# Nanobody mutations against ribosomal protein uL24

The target is bacterial large ribosomal subunit protein uL24: MKKIRKGDKVKVIAGNDRGREGDVMRVYPNIERIIVKGVGIITRHQRPTQRQREGGIIEREGTIPLSNVLLICPECDRPTRVGFTVLETGEKLRLCKQCGQSFD

The starting nanobody, numbered sequentially along its chain: QVKLQESGGGLVQPGESLTLSCAVSVRDFSMWPMGWYRQAPGKQREMVASIKIAGRATYLDSVKGRFTVSRDNTKNTVKLQMNSLKPEDTAIYYCNADRIYGTRRENYWGQGTQVTVSS

Predicted structure:
Amino acid sequence: MKKIRKGDKVKVIAGNDRGREGDVMRVYPNIERIIVKGVGIITRHQRPTQRQREGGIIEREGTIPLSNVLLICPECDRPTRVGFTVLETGEKLRLCKQCGQSFD
Amino acid sequence: QVKLQESGGGLVQPGESLTLSCAVSVRDFSMWPMGWYRQAPGKQREMVASIKIAGRATYLDSVKGRFTVSRDNTKNTVKLQMNSLKPEDTAIYYCNADRIYGTRRENYWGQGTQVTVSS
């Protein structure tokens, strides 16, 4: 069960992008890294090739460590550590440790 | 017992405004996300507006810019301001309180209030 998932809003709490917020675009759980929209921007110089005659500068989101972010709770909008709870129906949901509400 | 009681519905002309109000009898109202839903005859109930405990609101695309949801945690009320009403807004409007707290989903509905916009 993953604490951070695609589509979550997160706040960056460490690293070069500390203080930024964004939506999770992709999670790489095996290497514990994520892509967050507008965060971790990398710049590449693309030299001219026969297929693309005009080179240029491209920017895109790179990966950042999962440990560098906190989830922003969709219910209370605060950065939070994430727990888990099991409903009486057996359904397992994420738990906001700030407001105590569960969400998926 | 938890009770939600809607008011403010009625018959209006296109372009007019209405304010719906929902009185909510629940412990710790400030910790409840609230919503407005509507159901027209022969259609499924749909979410119109939602307001979270932090006050963030979301809306059905067809009502954005015309409807505004708000809450008053001191009076335990939720309001839906409906401006520029259209015949397609005709429906029964329901107040909803829905959260997952502890091990339980807690979901409550009002009885609804009719909004009719003449064609």
């Amino acid at each position: 069960m993953k604490k951070i998932r695609k589509g979550d809003k997160v706040k960056v709490i460490a690293g070069n992008d500390r203080g930024r917020e964004g939506d999770v675009m992709r999670v790489y759980p095996n290497i514990e890294r994520i892509i967050v929209k507008g965060v971790g921007i990398i710049t590449r110089h693309q030299r001219p090739t026969q297929r693309q005659r005009e080179g240029g500068i491209i920017e895109r989101e790179g990966t950042i460590p999962l440990s560098n972010v906190l989830l922003i709770c969709p219910e209370c909008d605060r950065p939070t550590r994430v727990g888990f709870t099991v409903l009486e129906t057996g359904e397992k949901l994420r738990l906001c440790k700030q407001c105590g509400q569960s969400f998926d | 017992q938890v009770k939600l009681q809607e008011s403010g519905g009625g018959l209006v002309q296109p372009g007019e405004s209405l304010t719906l109000s929902c009185a909510v009898s629940v412990r710790d109202f400030s910790m409840w996300p609230m919503g407005w839903y509507r159901q027209a005859p022969g259609k499924q109930r749909e979410m119109v507006a939602s307001i979270k405990i932090a006050g963030r609101a979301t809306y059905l695309d067809s009502v954005k810019g015309r409807f505004t949801v708000s809450r008053d945690n001191t009076k335990n009320t939720v309001k839906l301001q409906m401006n520029s009403l259209k015949p397609e807004d005709t429906a029964i409007y329901y107040c909803n309180a829905d959260r997952i707290y502890g091990t339980r989903r807690e979901n409550y509905w009002g009885q609804g209030t009719q909004v009719t916009v003449s064609s």

All structures and outcomes here come from computational prediction, not laboratory measurement.

## Round 1: T103Y

The starting nanobody is the first baseline. What does T103Y, in CDR3, do to it?

Prediction: The modelled interaction is about as strong as before. The binder's Thr103 makes a backbone-to-backbone hydrogen bond with target Glu88. Tyr103 keeps this bond and also rests against Glu88, but the extra contact brings no clear benefit. The baseline stays.

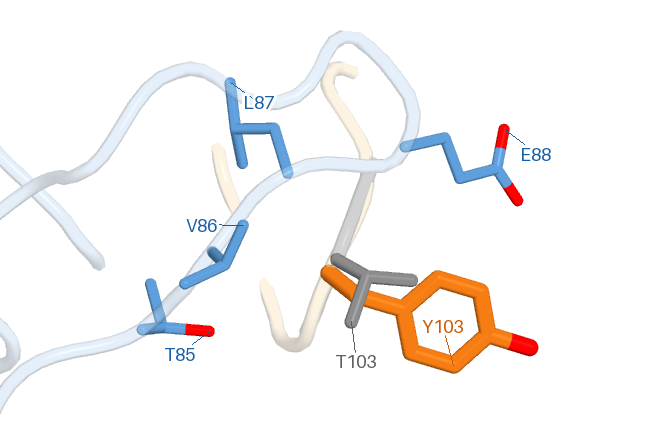
T103Y beside target Thr85 to Glu88, with the old side chain gray, the new one orange and target residues blue. Only one of the repeated predictions is pictured each time, with dashes for its possible hydrogen bonds; the text goes by what most predictions agree on, which may be fewer bonds.

## Round 2: I53D, I100D, T103S

What follows from I53D in CDR2, with I100D and T103S in CDR3?

Prediction: The mutations are predicted to destabilize the complex severely and are dropped. In the baseline, binder Ile53 lies against target Glu75, Cys76 and Cys99, and binder Ile100 against target Leu87, Leu93 and Ser102. The variant cannot be placed reliably. Putting charges at two hydrophobic contacts is a plausible cause, though no mutation is tested alone.

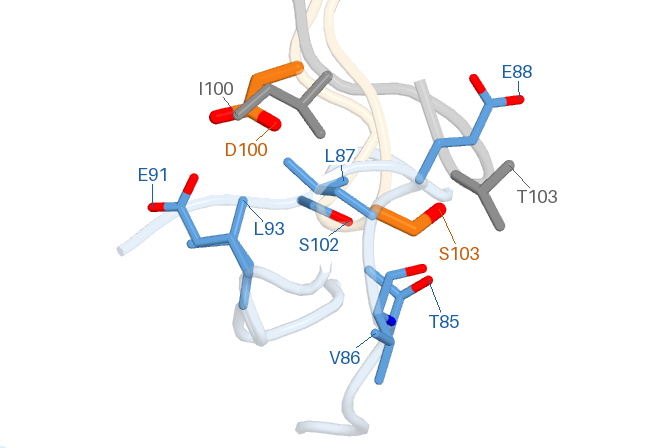
I100D and T103S, laid onto the baseline pose, near target Leu87, Glu88, Leu93 and Ser102.

## Round 3: K52Q, T103Q

How does the baseline respond to K52Q in CDR2 and T103Q in CDR3?

Prediction: Predicted affinity falls, so neither is kept. Binder Lys52 forms a salt bridge with target Glu75, which neutral Gln52 exchanges for a hydrogen bond to the target's Pro74 backbone. Binder Arg56 loses its own bond to that backbone and sits near the like charge of target Lys9. Since Gln103 retains the bond to target Glu88, the cost probably lies in CDR2.

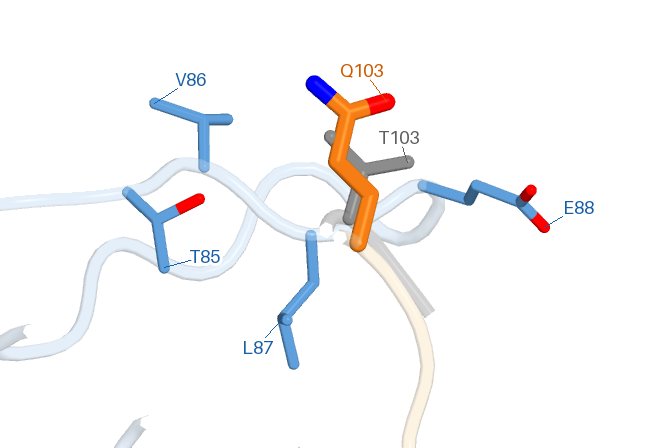
T103Q beside target Thr85, Val86, Leu87 and Glu88.

## Round 4: T103D

What happens with T103D alone in CDR3?

Prediction: The modelled interaction gets stronger, and this variant becomes the baseline. Asp103 gives up threonine's backbone bond to target Glu88 and only grazes that stretch. Meanwhile, the binder's Gly102 gains backbone hydrogen bonds to target Gly100 and Ser102. The benefit seems indirect: aspartate may favor a loop position that pairs better with the target.

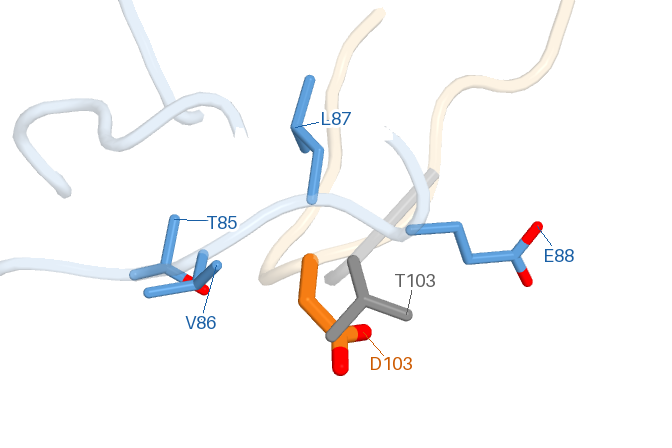
T103D near target Thr85, Val86, Leu87 and Glu88.

## Round 5: P33L, A54W, Y101L

What is the effect of one mutation in each CDR: P33L, A54W and Y101L?

Prediction: The set is expected to hurt badly and is discarded. In the baseline, binder Pro33 brushes target Glu75 and Gln101, Ala54 sits against target Cys76 and Asp77, and Tyr101 covers target Gly100. No dependable pose emerges for the variant. Tryptophan may be too bulky, or the proline or aromatic ring may be missed; these causes cannot be separated.

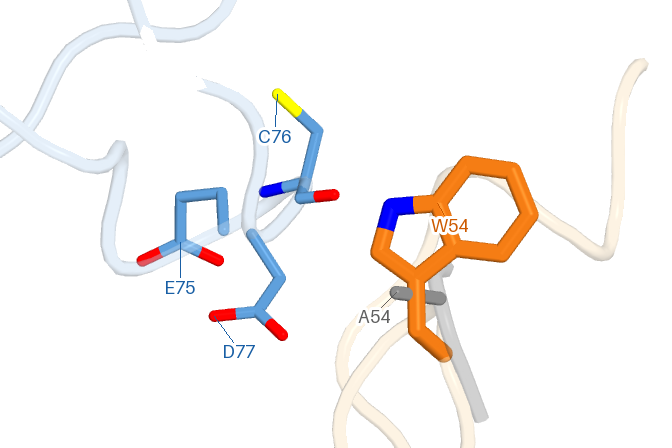
A54W near target Glu75, Cys76 and Asp77.

## Round 6: G102D

How does G102D, in CDR3, change the complex?

Prediction: Predicted affinity falls sharply, and the baseline stands. Both backbone hydrogen bonds from binder Gly102, to target Gly100 and Ser102, disappear, leaving Asp102 in only faint contact with Gly100. A carboxylate is probably ill suited to this spot near the target's hydrophobic Leu95, and it may also repel the binder's own Asp103.

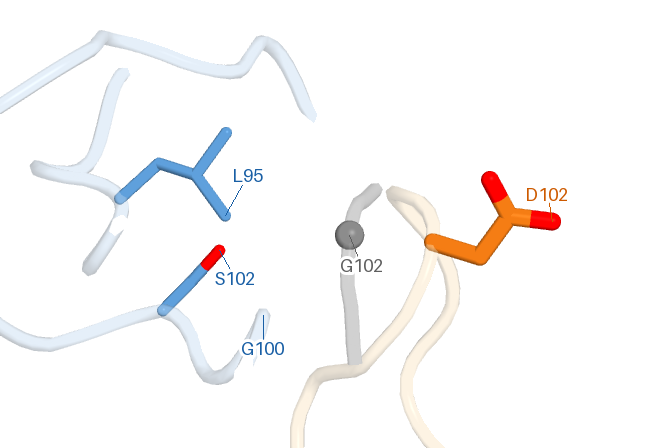
G102D near target Leu95, Gly100 and Ser102.

## Round 7: Y101F, G102Y

What do the neighboring CDR3 mutations Y101F and G102Y do together?

Prediction: They are predicted to stabilize the complex, and both enter the baseline. Binder Phe101 covers target Gly100 just as tyrosine does. Binder Tyr102 keeps glycine's two backbone bonds and adds packing against target Leu95 and Gly100. The position evidently has room for a large side chain. Its new nonpolar contact is the likely benefit, although a contribution from Y101F cannot be excluded.

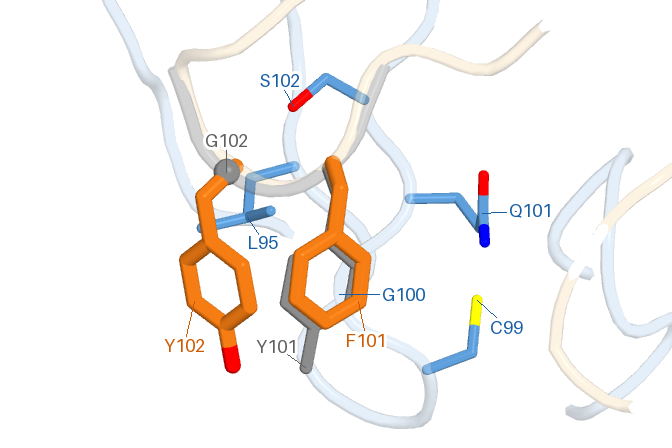
G102Y and Y101F with target Leu95 and Cys99 to Ser102.

## Round 8: K52Q, I53T

How does the design fare with K52Q and I53T, both in CDR2?

Prediction: The modelled interaction gets weaker, so the baseline is unchanged. Binder Gln52 again trades the salt bridge with target Glu75 for a bond to the Pro74 backbone. Binder Thr53 bonds to the Glu75 backbone but loses isoleucine's packing on target Glu75, Cys76 and Cys99. Two hydrogen bonds apparently do not repay the loss of a charge pair and a hydrophobic contact.

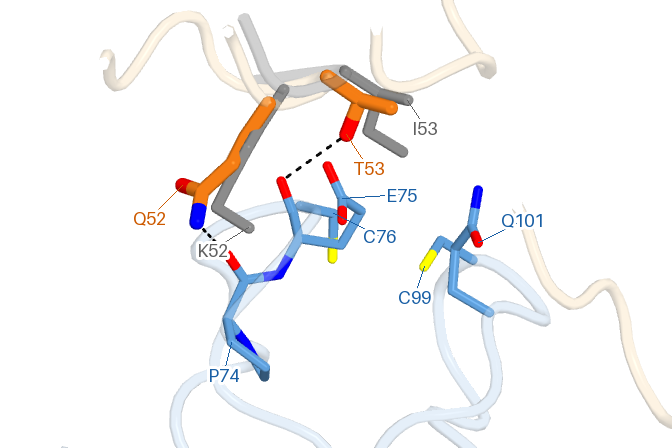
I53T and K52Q with target Pro74, Glu75, Cys76 and Cys99.

## Round 9: A54L

What comes of A54L in CDR2?

Prediction: It is predicted to be harmless but no improvement, and is not adopted. Binder Leu54 keeps alanine's contact with target Cys76 and reaches Arg78 in place of Asp77. Binder Pro33 and Arg56 gain packing on target Gln101 and Asp77, respectively, while binder Met31 loses its backbone bond to Gln101. These changes may roughly cancel.

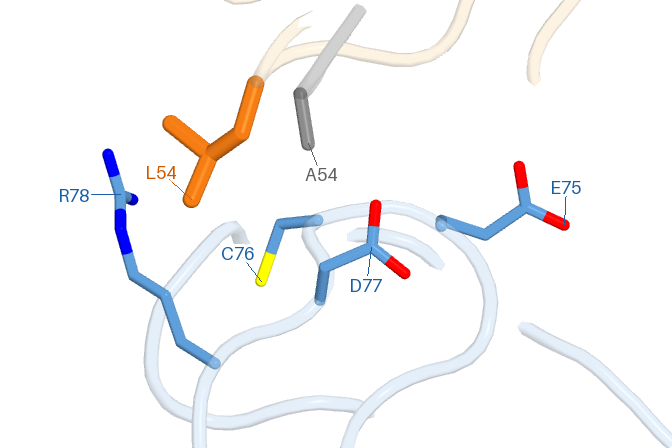
A54L with target Cys76, Asp77 and Arg78.

## Round 10: R56G, I100L, F101V

What results from R56G in CDR2, with I100L and F101V in CDR3?

Prediction: Predicted affinity falls steeply, and the baseline is retained. Glycine cannot make binder Arg56's salt bridge with target Asp77. Valine lacks the ring that binder Phe101 lays on target Gly100, and leucine reshapes binder Ile100's contact with target Leu87 and Leu93. The variant's placement is too uncertain to show which change matters most.

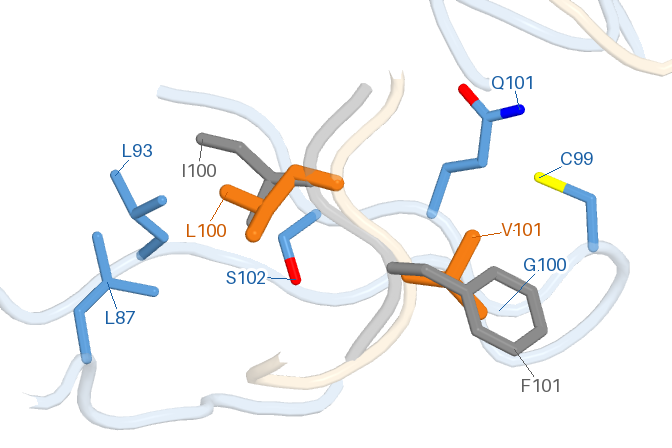
I100L and F101V near target Leu87, Leu93, Gly100 and Ser102.

## Round 11: I53Y, I100V, D103S

How do I53Y in CDR2 and I100V and D103S in CDR3 affect the design?

Prediction: Together they are predicted to be very harmful, and none is kept. Binder Tyr53 holds only target Cys76 of isoleucine's three partners, and neighboring Ala54 loses its contact with that cysteine. Binder Val100 no longer reaches target Leu87, while Ser103, like aspartate, scarcely meets the target. A poorly fitting ring at position 53 is one plausible cause.

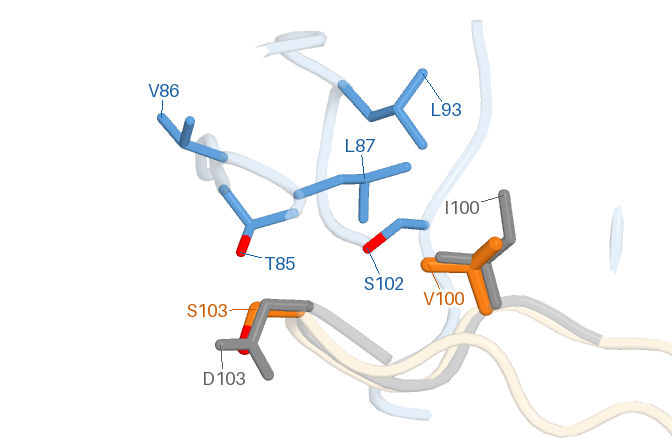
I100V and D103S near target Thr85, Leu87, Leu93 and Ser102.

## Round 12: I53L, R99F, I100V

What if I53L in CDR2 accompanies R99F and I100V in CDR3?

Prediction: Predicted affinity holds about level, and the baseline stays. Binder Leu53 preserves isoleucine's contacts, adding target Gln101 and a backbone bond to Glu75; binder Pro33 and Lys52 also gain packing. However, binder Phe99 loses most of arginine's contact with target Gln101, and Val100 again misses target Leu87. Valine is tolerable here, which suggests it does not explain round 11 by itself.

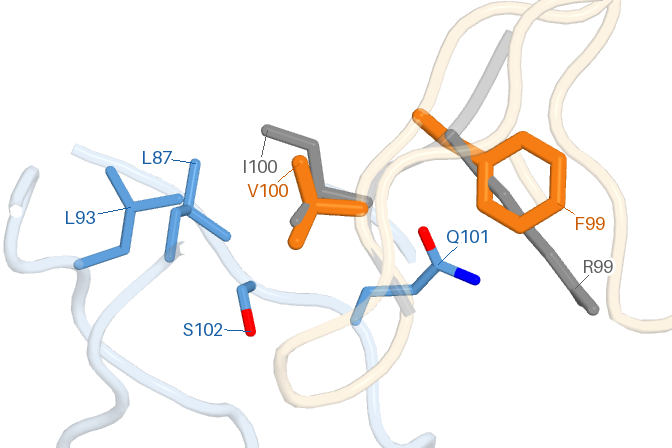
I100V and R99F with target Leu87, Leu93, Gln101 and Ser102.

## Round 13: M31L, R56K

What do M31L in CDR1 and R56K in CDR2 do?

Prediction: The pair is expected neither to help nor to hurt, and is left out. Binder Leu31 keeps the backbone bond to target Gln101 but loses methionine's contact with Cys99. The salt bridges from binder positions 56 and 52, to target Asp77 and Glu75, both vanish, and Ala54 leaves Asp77. Binder Pro33 and Lys52 gain packing on Glu75, but the contacts do not fully explain why so little changes.

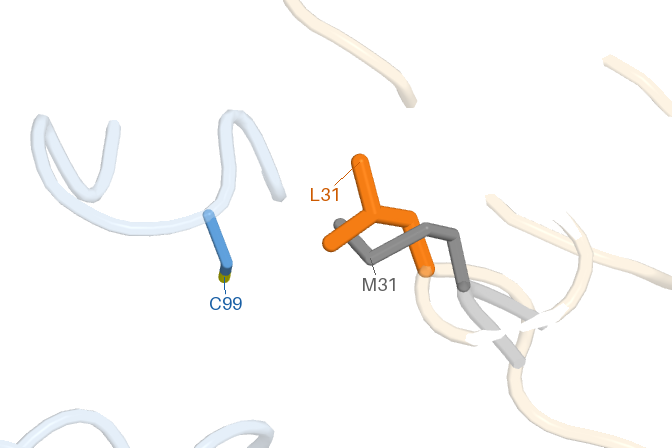
M31L beside target Cys99.

## Round 14: R99P

What is the outcome of R99P in CDR3?

Prediction: This mutation is predicted to destabilize the complex greatly and is rejected. Binder Arg99 rests against target Gln101, whereas the proline variant has no trustworthy pose. Phenylalanine is tolerated in round 12 with little of that contact, so the backbone is the likelier problem. Proline restricts its geometry and removes an amide hydrogen, just before binder Ile100 pairs with target Ser102.

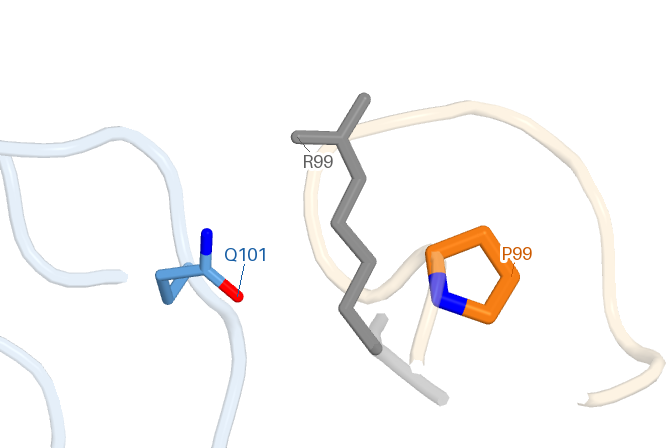
R99P, laid onto the baseline pose, near target Gln101.

## Round 15: K52R, A54S, F101Y

What happens when K52R and A54S in CDR2 join F101Y in CDR3?

Prediction: The modelled interaction is essentially unchanged, and so is the baseline. Binder Arg52 replaces lysine's salt bridge with packing on target Glu75 and a bond to the Pro74 backbone. Binder Ser54 keeps alanine's packing and adds hydrogen bonds to target Asp77 and the Glu75 backbone, perhaps offsetting the lost bridge. Either aromatic residue at binder position 101 covers target Gly100.

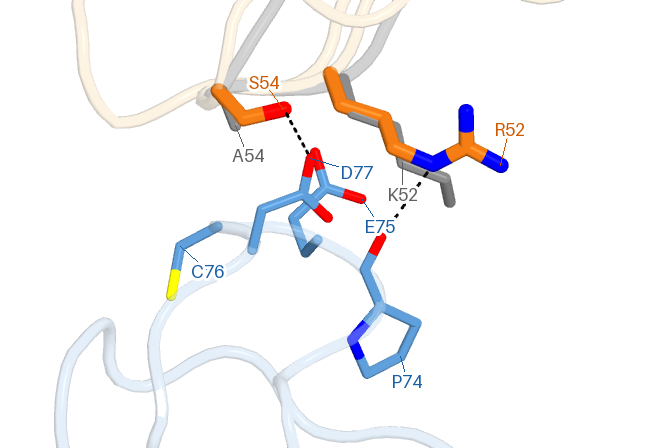
A54S and K52R with target Pro74 to Asp77.

## Round 16: M31P, D103R

How does the complex respond to M31P in CDR1 and D103R in CDR3?

Prediction: The modelled interaction gets much weaker, and both are dropped. Binder Pro31 keeps the backbone bond to target Gln101 but loses Cys99, as leucine does without overall penalty in round 13. Binder Arg103 adds a bond to the target's Val86 backbone. The contacts do not explain the drop; proline's rigidity or the charge reversal might disturb the loops.

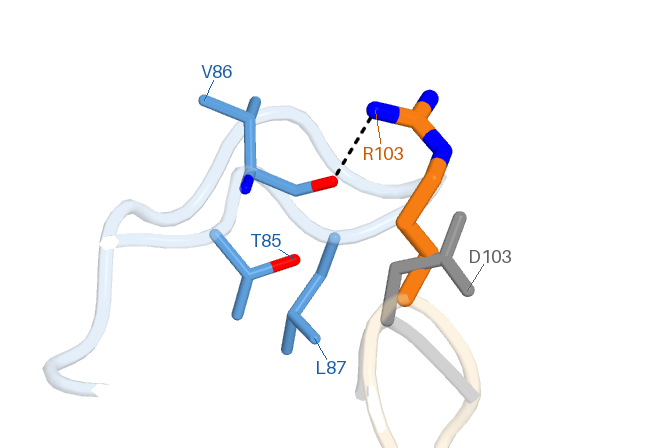
D103R with target Thr85, Val86 and Leu87.

## Round 17: M31L, A54S, D98N

What is the combined effect of M31L, A54S and D98N, one in each CDR?

Prediction: Predicted affinity rises, and all three join the baseline. Binder Leu31 gives up target Cys99 but keeps its bond to Gln101, and Ser54 adds a hydrogen bond to target Asp77 while retaining alanine's packing. Neither Asp98 nor Asn98 steadily contacts the target, yet binder Arg105 gains a salt bridge with target Glu91. Removing a negative charge might free that arginine, but no mutation can be credited individually.

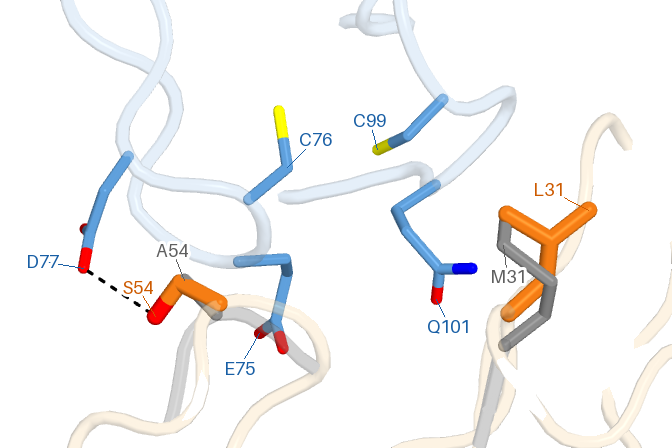
A54S and M31L with target Cys76, Asp77, Cys99 and Gln101.

## Round 18: L31H, I53S

What do L31H in CDR1 and I53S in CDR2 bring?

Prediction: They are expected to hurt, so the baseline stands. Binder His31 preserves the backbone bond to target Gln101. Binder Ser53, like threonine in round 8, exchanges isoleucine's packing for a bond to the target's Glu75 backbone, and Ser54 loses contact with target Cys76. Reduced coverage of the cysteines is the likely cost.

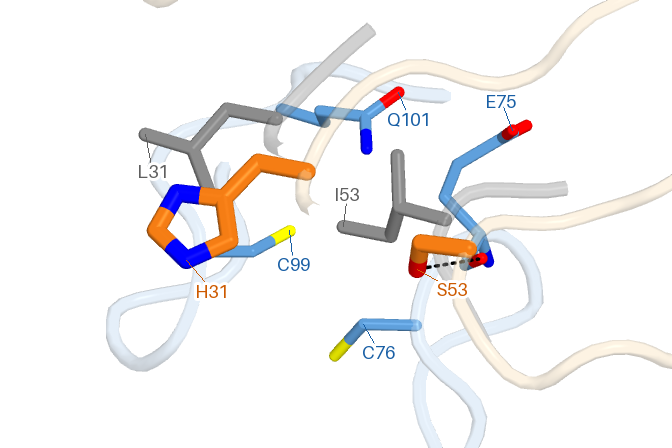
I53S and L31H with target Glu75, Cys76, Cys99 and Gln101.

## What this target wants from a binder

The best design overall comes from round 17 and carries M31L, A54S, D98N, Y101F, G102Y and T103D. Its predicted affinity is far above the starting nanobody's, and its interface is modelled with confidence.

Its sequence is: QVKLQESGGGLVQPGESLTLSCAVSVRDFSLWPMGWYRQAPGKQREMVASIKISGRATYLDSVKGRFTVSRDNTKNTVKLQMNSLKPEDTAIYYCNANRIFYDRRENYWGQGTQVTVSS

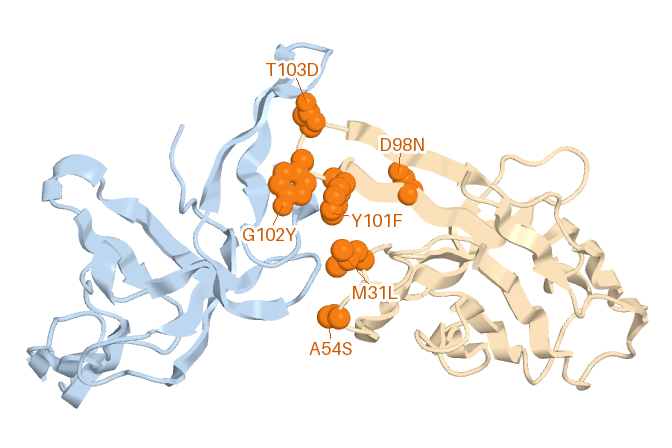
The final complex, with the target pale blue, the binder pale orange and side chains that differ from the start as orange spheres.

In CDR3, the predictions favor a backbone that hydrogen-bonds to target Gly100 and Ser102, supported by nonpolar packing. Binder position 100 suits isoleucine, or possibly valine, against target Leu93. Position 101 suits an aromatic ring over target Gly100, and position 102 a tyrosine reaching target Leu95. Aspartate at 103 appears to help indirectly, while binder Arg105 pairs with target Glu91.

In CDR2, they favor isoleucine or leucine at 53 against target Cys76 and Cys99, with serine at 54 able to bond to target Asp77. Positive residues at 52 and 56 complement target Glu75 and Asp77, although the salt bridges themselves are not always required. In CDR1, position 31 holds target Gln101 through its backbone.

The clearest things to avoid are proline at binder position 99 and aspartate at 102, each predicted to be very harmful alone. Glutamine at 52, polar or aromatic residues at 53 and nonaromatic residues at 101 also fare poorly, though only ever alongside other mutations.